The target is a GNAT-family acetyltransferase from Enterobacterales.

Target sequence: MTKSNAVNHQPTFAVAAYEKGRTYRGVKQFDCGDKVINDYVKSNLKRDGERDNKKLFVLLNPQKDDEFVGFVSVHLYMLGKEAVPAEAFIYSLPKAVAVVKISMIAVTKQYQGDGWGRQLLKVALEHALEVAQVANDIKGVCLDAKAEVIDFYKRYRFTLVEEVPDENGTCLMFLPMSELLTLEDKRKRLEQREAS

Starting minibinder sequence: SLFERIFSAFQRAEAALVAANEDPSKMSPLRAAALDLAELLQQSPSEKIRRRARAVGRALQDDDISDQDIKDAALILMYVGIDALRDERIPN

The predicted pose of the binder on its target:
Amino acid sequence: MTKSNAVNHQPTFAVAAYEKGRTYRGVKQFDCGDKVINDYVKSNLKRDGERDNKKLFVLLNPQKDDEFVGFVSVHLYMLGKEAVPAEAFIYSLPKAVAVVKISMIAVTKQYQGDGWGRQLLKVALEHALEVAQVANDIKGVCLDAKAEVIDFYKRYRFTLVEEVPDENGTCLMFLPMSELLTLEDKRKRLEQREAS
Amino acid sequence: SLFERIFSAFQRAEAALVAANEDPSKMSPLRAAALDLAELLQQSPSEKIRRRARAVGRALQDDDISDQDIKDAALILMYVGIDALRDERIPN
Repeated sequence: MTKSNAVNHQPTFAVAAYEKGRTYRGVKQFDCGDKVINDYVKSNLKRDGERDNKKLFVLLNPQKDDEFVGFVSVHLYMLGKEAVPAEAFIYSLPKAVAVVKISMIAVTKQYQGDGWGRQLLKVALEHALEVAQVANDIKGVCLDAKAEVIDFYKRYRFTLVEEVPDENGTCLMFLPMSELLTLEDKRKRLEQREAS
Repeated sequence: SLFERIFSAFQRAEAALVAANEDPSKMSPLRAAALDLAELLQQSPSEKIRRRARAVGRALQDDDISDQDIKDAALILMYVGIDALRDERIPN
């Protein structure tokens, strides 16, 4: 098999907002390797999508009748200010800090390692930017990372809030909204110069 | 294939960014890896991808570019690369 054949056999998935009321193909057989997330997909995903409990983006294989192969879930969340790195802000923070939390991000085992986790993270961060542009006082994005994925999130400028894992084996990580806004502004300015 | 070259350059830029974050002496390899990624992304069949990559590539060629702006440029290119690798129209 040549490398060209490997590229030709690599599926391209669509990312879409969860369609209310929809049951996606393959959710009962979904396996990302995390029992908690697998159980959520089987038992809670549709209900959360129907009730708007979270913002859900789904990863679908259009070549297999939009088979469900992954997702990311985000929602508004409140952190105590002590959970936010003080050095990330040049001003004092309120006692409760509004953030966007990435609560789950998962890709089916078969397609892990092919960059789809990066795509889902990108979608979640784009959503967080949109929220910050229409809602005041969103200070950043947070998530709970297992040890094996902490380095992945650090590549995208998340930092550890606490280095000691909680009882679920996860560590809270935080990305300041100022980092996302600054990067987006630089991208826009560079593109404006190119267009001129 | 163009896809395989972009994927390899993406991974090198990712690794170079991690290394430069840990060690300031690694900024020159980061700039080089980001420029390589920008050049390959400019061969994308997508005009939007080519335009974004070209804009960042020109900034990386500025002799006065700061270390922070190099790191920001690399991350912007990684986001452009994520979209390029998803695009089914990138030639082999």

Every structure and outcome here is a computational prediction, and none has been confirmed by experiment.

## Round 1: E4→N, A59→V, D83→T

Making E4→N in helix 1, A59→V in helix 3 and D83→T in helix 4 of the binder gives a large predicted loss. Originally, E4 lies against target V7, A59 meets target L190, and D83 forms a salt bridge with target K122. Threonine cannot supply that charge, but the variant cannot be placed reliably on the target, so the cause is uncertain. The starting design remains the template, the design on which the next substitutions are made.

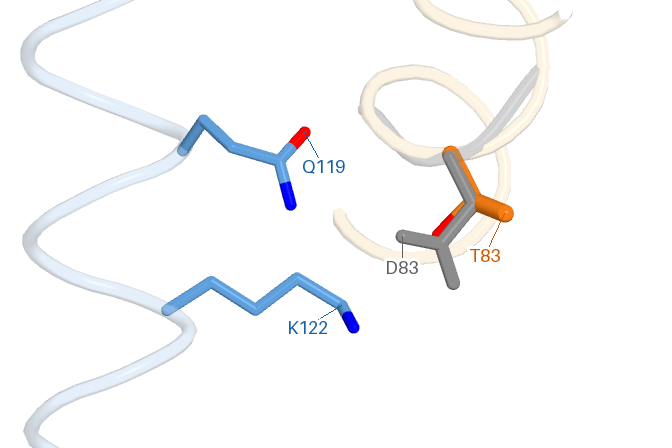
D83→T near target Q119 and K122, with the variant laid onto the template's pose (old side chain gray, new one orange, target residues blue). In every panel, a dashed line is a polar contact in that particular model; the description keeps to bonds found in a majority of the models.

## Round 2: Q43→E, R54→K, I82→M, R86→P

With Q43→E in helix 2, R54→K in helix 3, I82→M in helix 4 and R86→P in the following loop, predicted binding is much weaker. Position 43 stays off the interface, and K54 preserves the salt bridge to target E194. M82 keeps target R118 and K122 but trades Q119 for Y156, while P86 gives up target W116 and only grazes T12. Binder Y79 also shifts from target L183 to L125. No single substitution can be blamed, and none is kept.

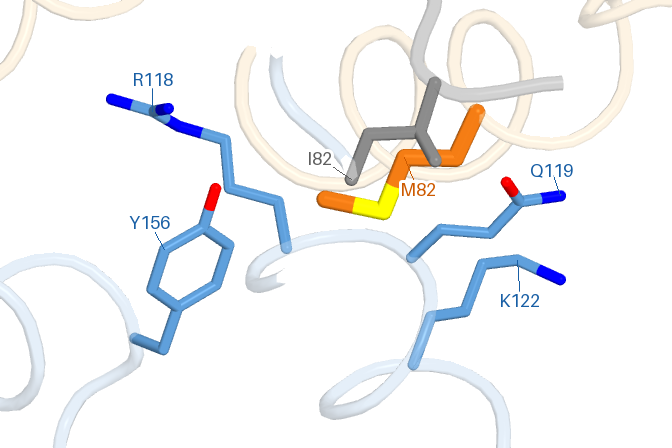
I82→M among target R118, Q119, K122 and Y156.

## Round 3: A59→V, R86→G, N92→M

A59→V, together with R86→G and N92→M in the binder's tail, produces a predicted loss. Valine meets target L190 as alanine does, and position 92 has no lasting contact either way. G86 loses target W116 and merely brushes Q119. Removing that packing and loosening the backbone may be the cost, though this round does not isolate it. The template stands.

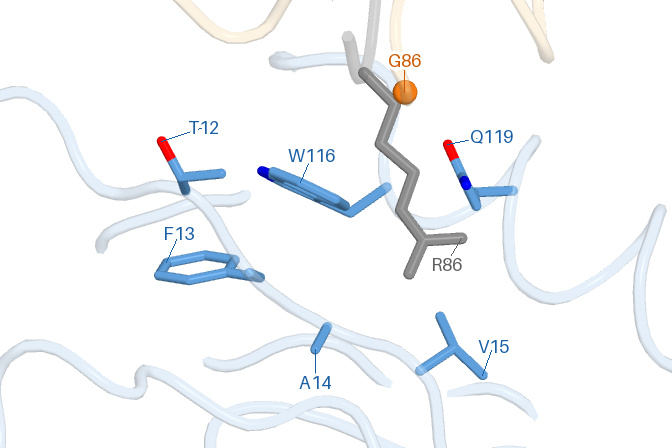
R86→G with target T12, F13, W116 and Q119.

## Round 4: M78→Q

The single substitution M78→Q in helix 4 causes a large predicted loss. Methionine rests against target Y156, whereas glutamine hardly reaches it. The side chains are similar in length, so polarity is the likely problem: a thioether suits an aromatic ring, while an amide is costly to bury without hydrogen-bond partners. M78 stays.

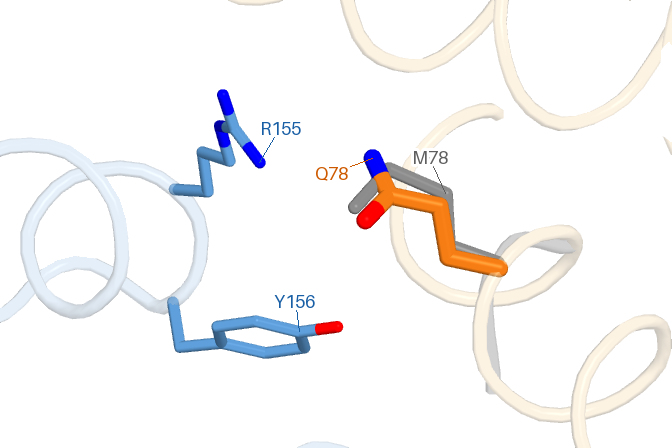
M78→Q beside target R155 and Y156.

## Round 5: E4→Y, V18→D, D72→W, D83→E

Combining E4→Y and V18→D in helix 1 with D72→W and D83→E in helix 4 makes predicted binding far weaker. No dependable model of this complex emerges. In the template, E4 and V18 touch target V7 and R155 respectively, D83 pairs with target K122, and D72 bridges target R157 and K186. A bulky, neutral indole between those positive residues is a plausible suspect, but the other substitutions could contribute. All are discarded.

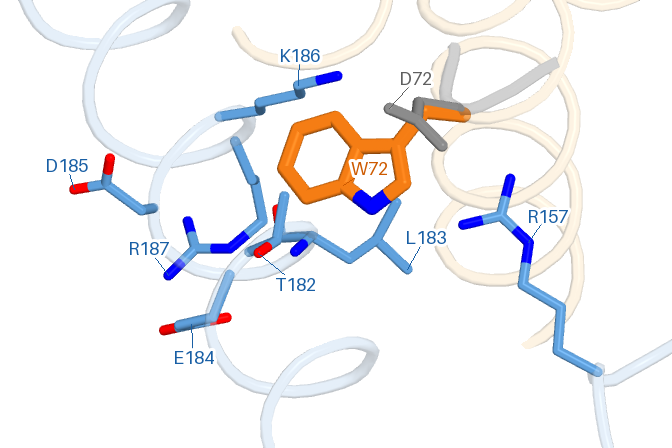
D72→W near target R157, L183 and K186, with the variant laid onto the template's pose.

## Round 6: I90→K

I90→K, in the tail, yields a predicted gain. Isoleucine has no persistent partner, whereas lysine lies against target T12 and makes a backbone hydrogen bond with it. Neighbouring binder R89 gains a backbone hydrogen bond to the same threonine. No new salt bridge appears, so the benefit probably comes from how the tail settles rather than from charge pairing. This variant becomes the template.

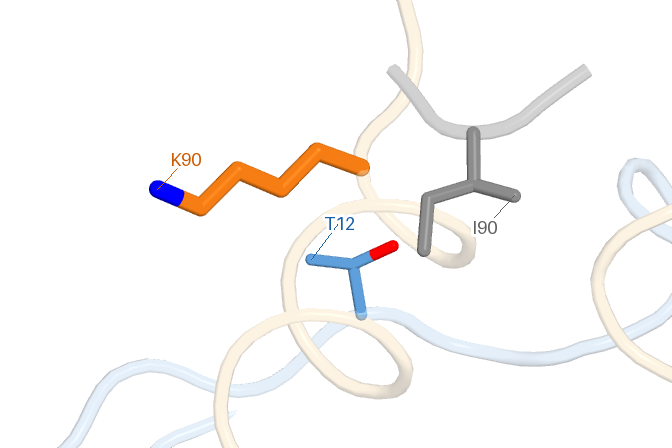
I90→K at target T12, with the old binder laid onto the new pose.

## Round 7: L75→I

After L75→I in helix 4, predicted binding is much weaker. Leucine fits among target Y156, R157 and L183; isoleucine retains only R157, and binder Y79 also loses target L183. Because the residues are isomers, this points to shape: branching next to the backbone seems to leave too little bulk where the target needs it. The template keeps L75.

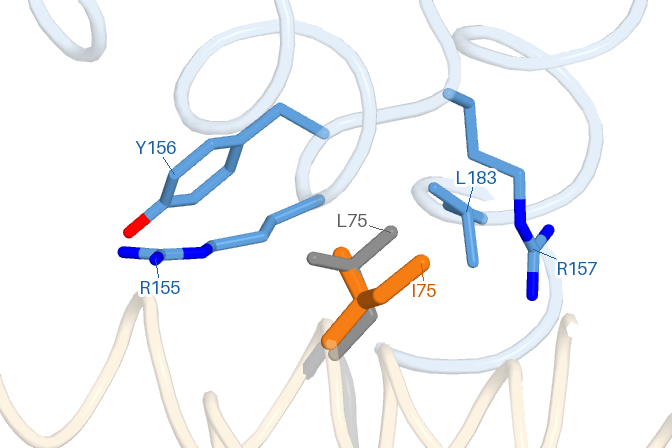
L75→I among target R155, Y156, R157 and L183.

## Round 8: R58→I, I76→V, E88→R

R58→I in helix 3, I76→V in helix 4 and E88→R in the tail add up to a predicted loss. I58 forfeits the salt bridge to target E194, and the shorter V76 keeps target R187 but loses L183. R88, unlike the glutamate, engages target Q10, T12 and W116 and hydrogen-bonds to the backbone of D114. Meanwhile, binder R89 leaves target T12 and binder A59 leaves target L190. The new tail contacts apparently fail to repay these losses, and the template is unchanged.

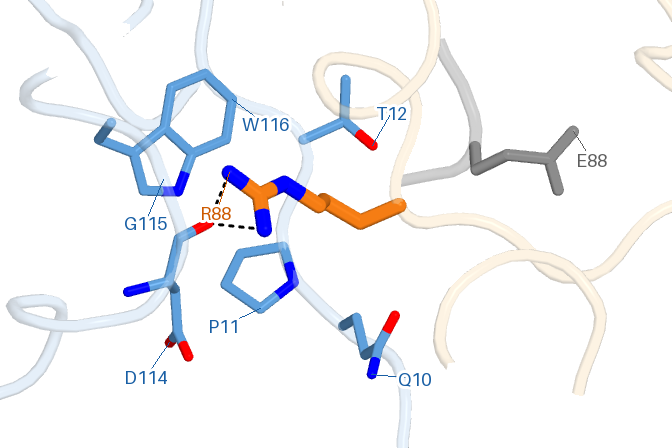
E88→R with target Q10, T12, D114 and W116, the old binder laid onto the new pose.

## Round 9: F7→R, V18→A, A73→I, R86→P

With F7→R and V18→A in helix 1, A73→I in helix 4 and R86→P in the tail, predicted binding is stronger. I73 reaches target L190, adding a hydrophobic contact that alanine lacks. Position 7 exchanges a faint contact with target G113 for one with D114, and A18 largely withdraws from target R155. Here P86 keeps target W116, unlike in round 2, so its placement appears to depend on context.

The whole pose shifts. Binder D62 gains a salt bridge to target R193, binder A55 moves from target L190 to E191, and binder R89 loosens from target T12. Binder Y79 gains a backbone hydrogen bond to target K122 while leaving L183, a contact that is evidently dispensable. Credit cannot be apportioned, and all four substitutions enter the template.

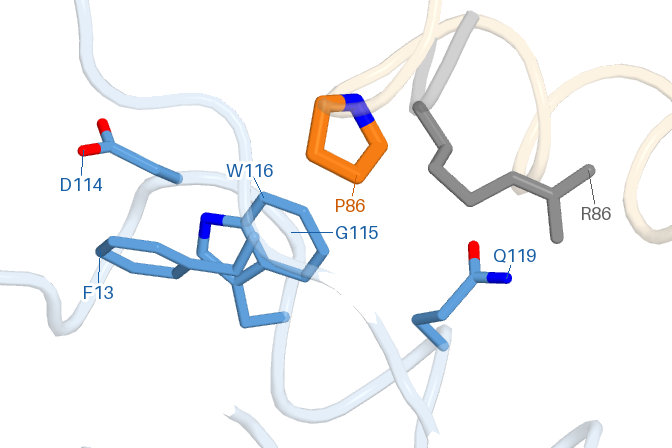
R86→P near target F13, D114, W116 and Q119.

## Round 10: Q11→N, R12→Q, Y79→F

Q11→N and R12→Q in helix 1, with Y79→F in helix 4, leave predicted binding about the same. Positions 11 and 12 do not engage the target before or after. F79 reproduces tyrosine's contacts with target K122, L125 and Y156, including the backbone hydrogen bond, suggesting that the hydroxyl contributes little. The variant is not adopted.

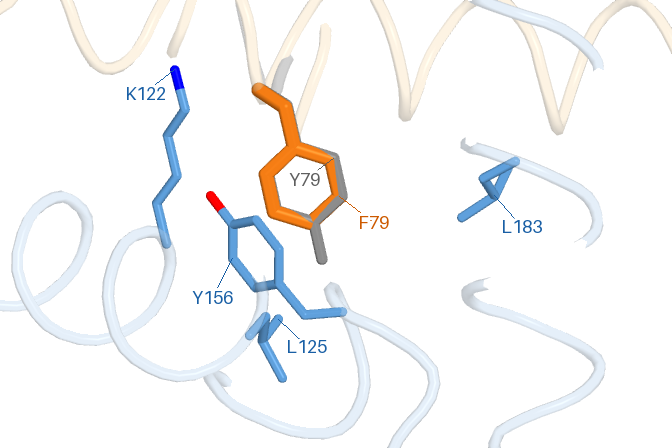
Y79→F among target K122, L125, Y156 and L183.

## Round 11: F3→Y

F3→Y in helix 1 makes no appreciable difference to the prediction. Although F3 touches target V7 in the starting design, neither ring holds a consistent contact in this comparison, so the added hydroxyl presumably has little to act on. F3 remains.

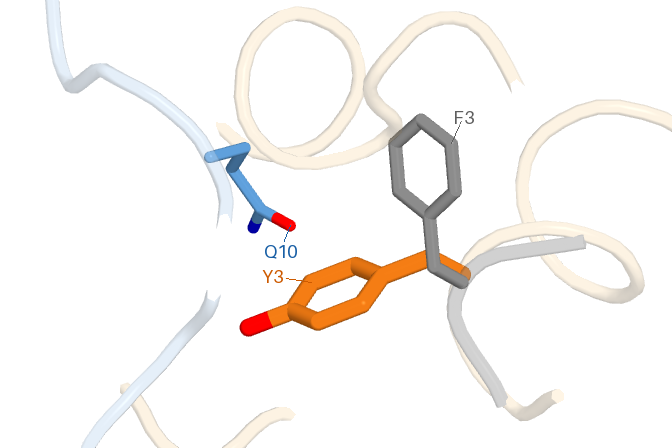
F3→Y with target Q10.

## Round 12: D72→I

D72→I in helix 4 brings a large predicted loss. Aspartate forms salt bridges with target R157 and K186 and also touches L183; isoleucine only leans on K186. Binder I73 switches from target L190 to K186, and binder A55 slips from target E191 back to L190. This site appears to need a compact negative charge, consistent with the tryptophan variant in round 5. The template retains D72.

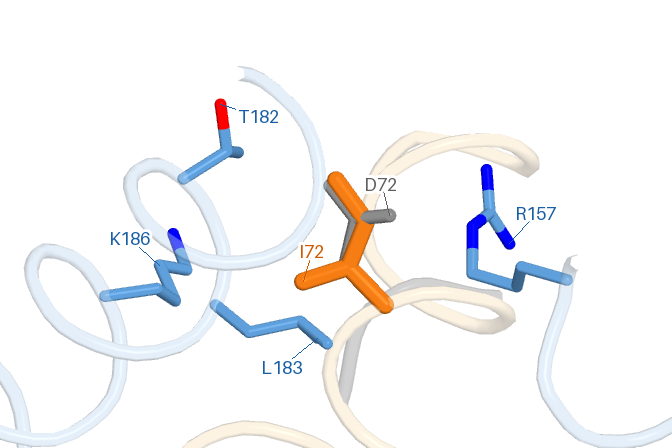
D72→I beside target R157, T182, L183 and K186.

## Round 13: E14→W, R58→Y, R89→L

When E14→W in helix 1, R58→Y in helix 3 and R89→L in the tail come together, predicted binding is far weaker. The variant's placement is too uncertain to read contacts from. In the template, E14 pairs with target R118 and R155 and hydrogen-bonds to Y156, R58 pairs with target E194, and R89 only skims target T12. Neutral aromatics cannot replace those salt bridges, which may explain the result, although their separate effects are unknown. Nothing is carried forward.

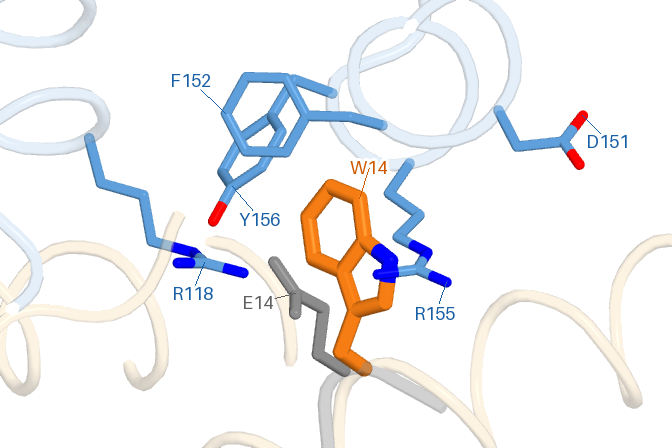
E14→W near target R118, R155 and Y156, with the variant laid onto the template's pose.

## Round 14: R54→K, A59→G, Y79→F

R54→K and A59→G in helix 3, with Y79→F in helix 4, give a predicted gain. In this template R54 touches target E194 without a salt bridge; K54 forms one, and binder R58 also settles against that glutamate. G59 reduces alanine's contact with target L190 to a light touch on L190 and R193, while F79 preserves tyrosine's interactions. Since Y79→F was part of a neutral set in round 10, the helix 3 substitutions are the likelier source, though neither is tested alone. All three join the template.

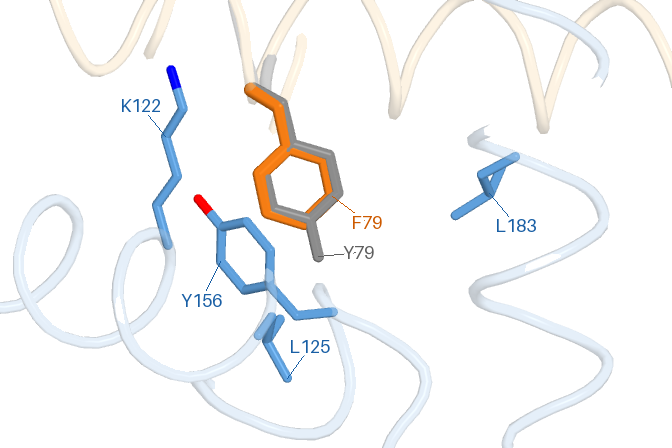
Y79→F with target K122, L125, Y156 and L183.

## Round 15: A84→H

With A84→H in helix 4, predicted binding is essentially unchanged. Neither side chain holds on to the target. Binder R52 picks up target R187 and binder L85 picks up target R118, but these contacts bring no evident benefit, and A84 stays.

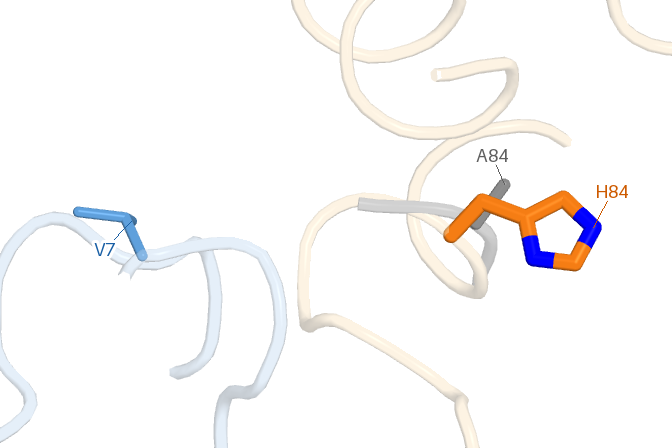
A84→H with target V7.

## The resulting design

The best design is the round 14 template, with predicted binding much stronger than the start and a confidently modelled interface. It carries F7→R, V18→A, R54→K, A59→G, A73→I, Y79→F, R86→P and I90→K.

Final sequence: SLFERIRSAFQRAEAALAAANEDPSKMSPLRAAALDLAELLQQSPSEKIRRRAKAVGRGLQDDDISDQDIKDIALILMFVGIDALPDERKPN

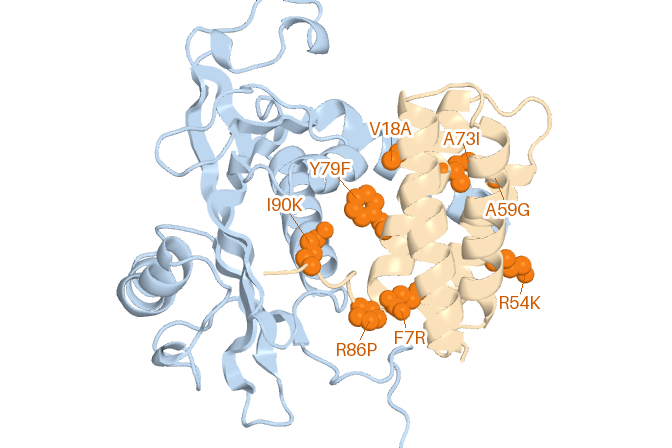
The final complex, with the target pale blue, the binder pale orange and side chains that differ from the start as orange spheres.

## What this target wants

The clearest predicted preferences lie on binder helix 4, where single substitutions isolate them: aspartate at 72 between target R157 and K186, leucine at 75 against target Y156, R157 and L183, and methionine at 78 on target Y156. Around these, the favored model has isoleucines at 73, 76 and 82, an aromatic ring at 79, and D83 facing target K122.

On less direct evidence, the predictions favor complementary charges on the flanks: binder E14 toward target R118 and R155, positive side chains at 54 and 58 toward target E194, and binder D62 toward target R193. A very small residue appears to suit position 59. In the tail, lysine at 90 gives a predicted gain on its own, although its contact with target T12 does not persist in the final model.

The predictions disfavor a hydrophobic residue at 72, branching near the backbone at 75 and a polar amide at 78. More tentatively, they argue against giving up the flanking salt bridges, even in exchange for extra contacts in the tail.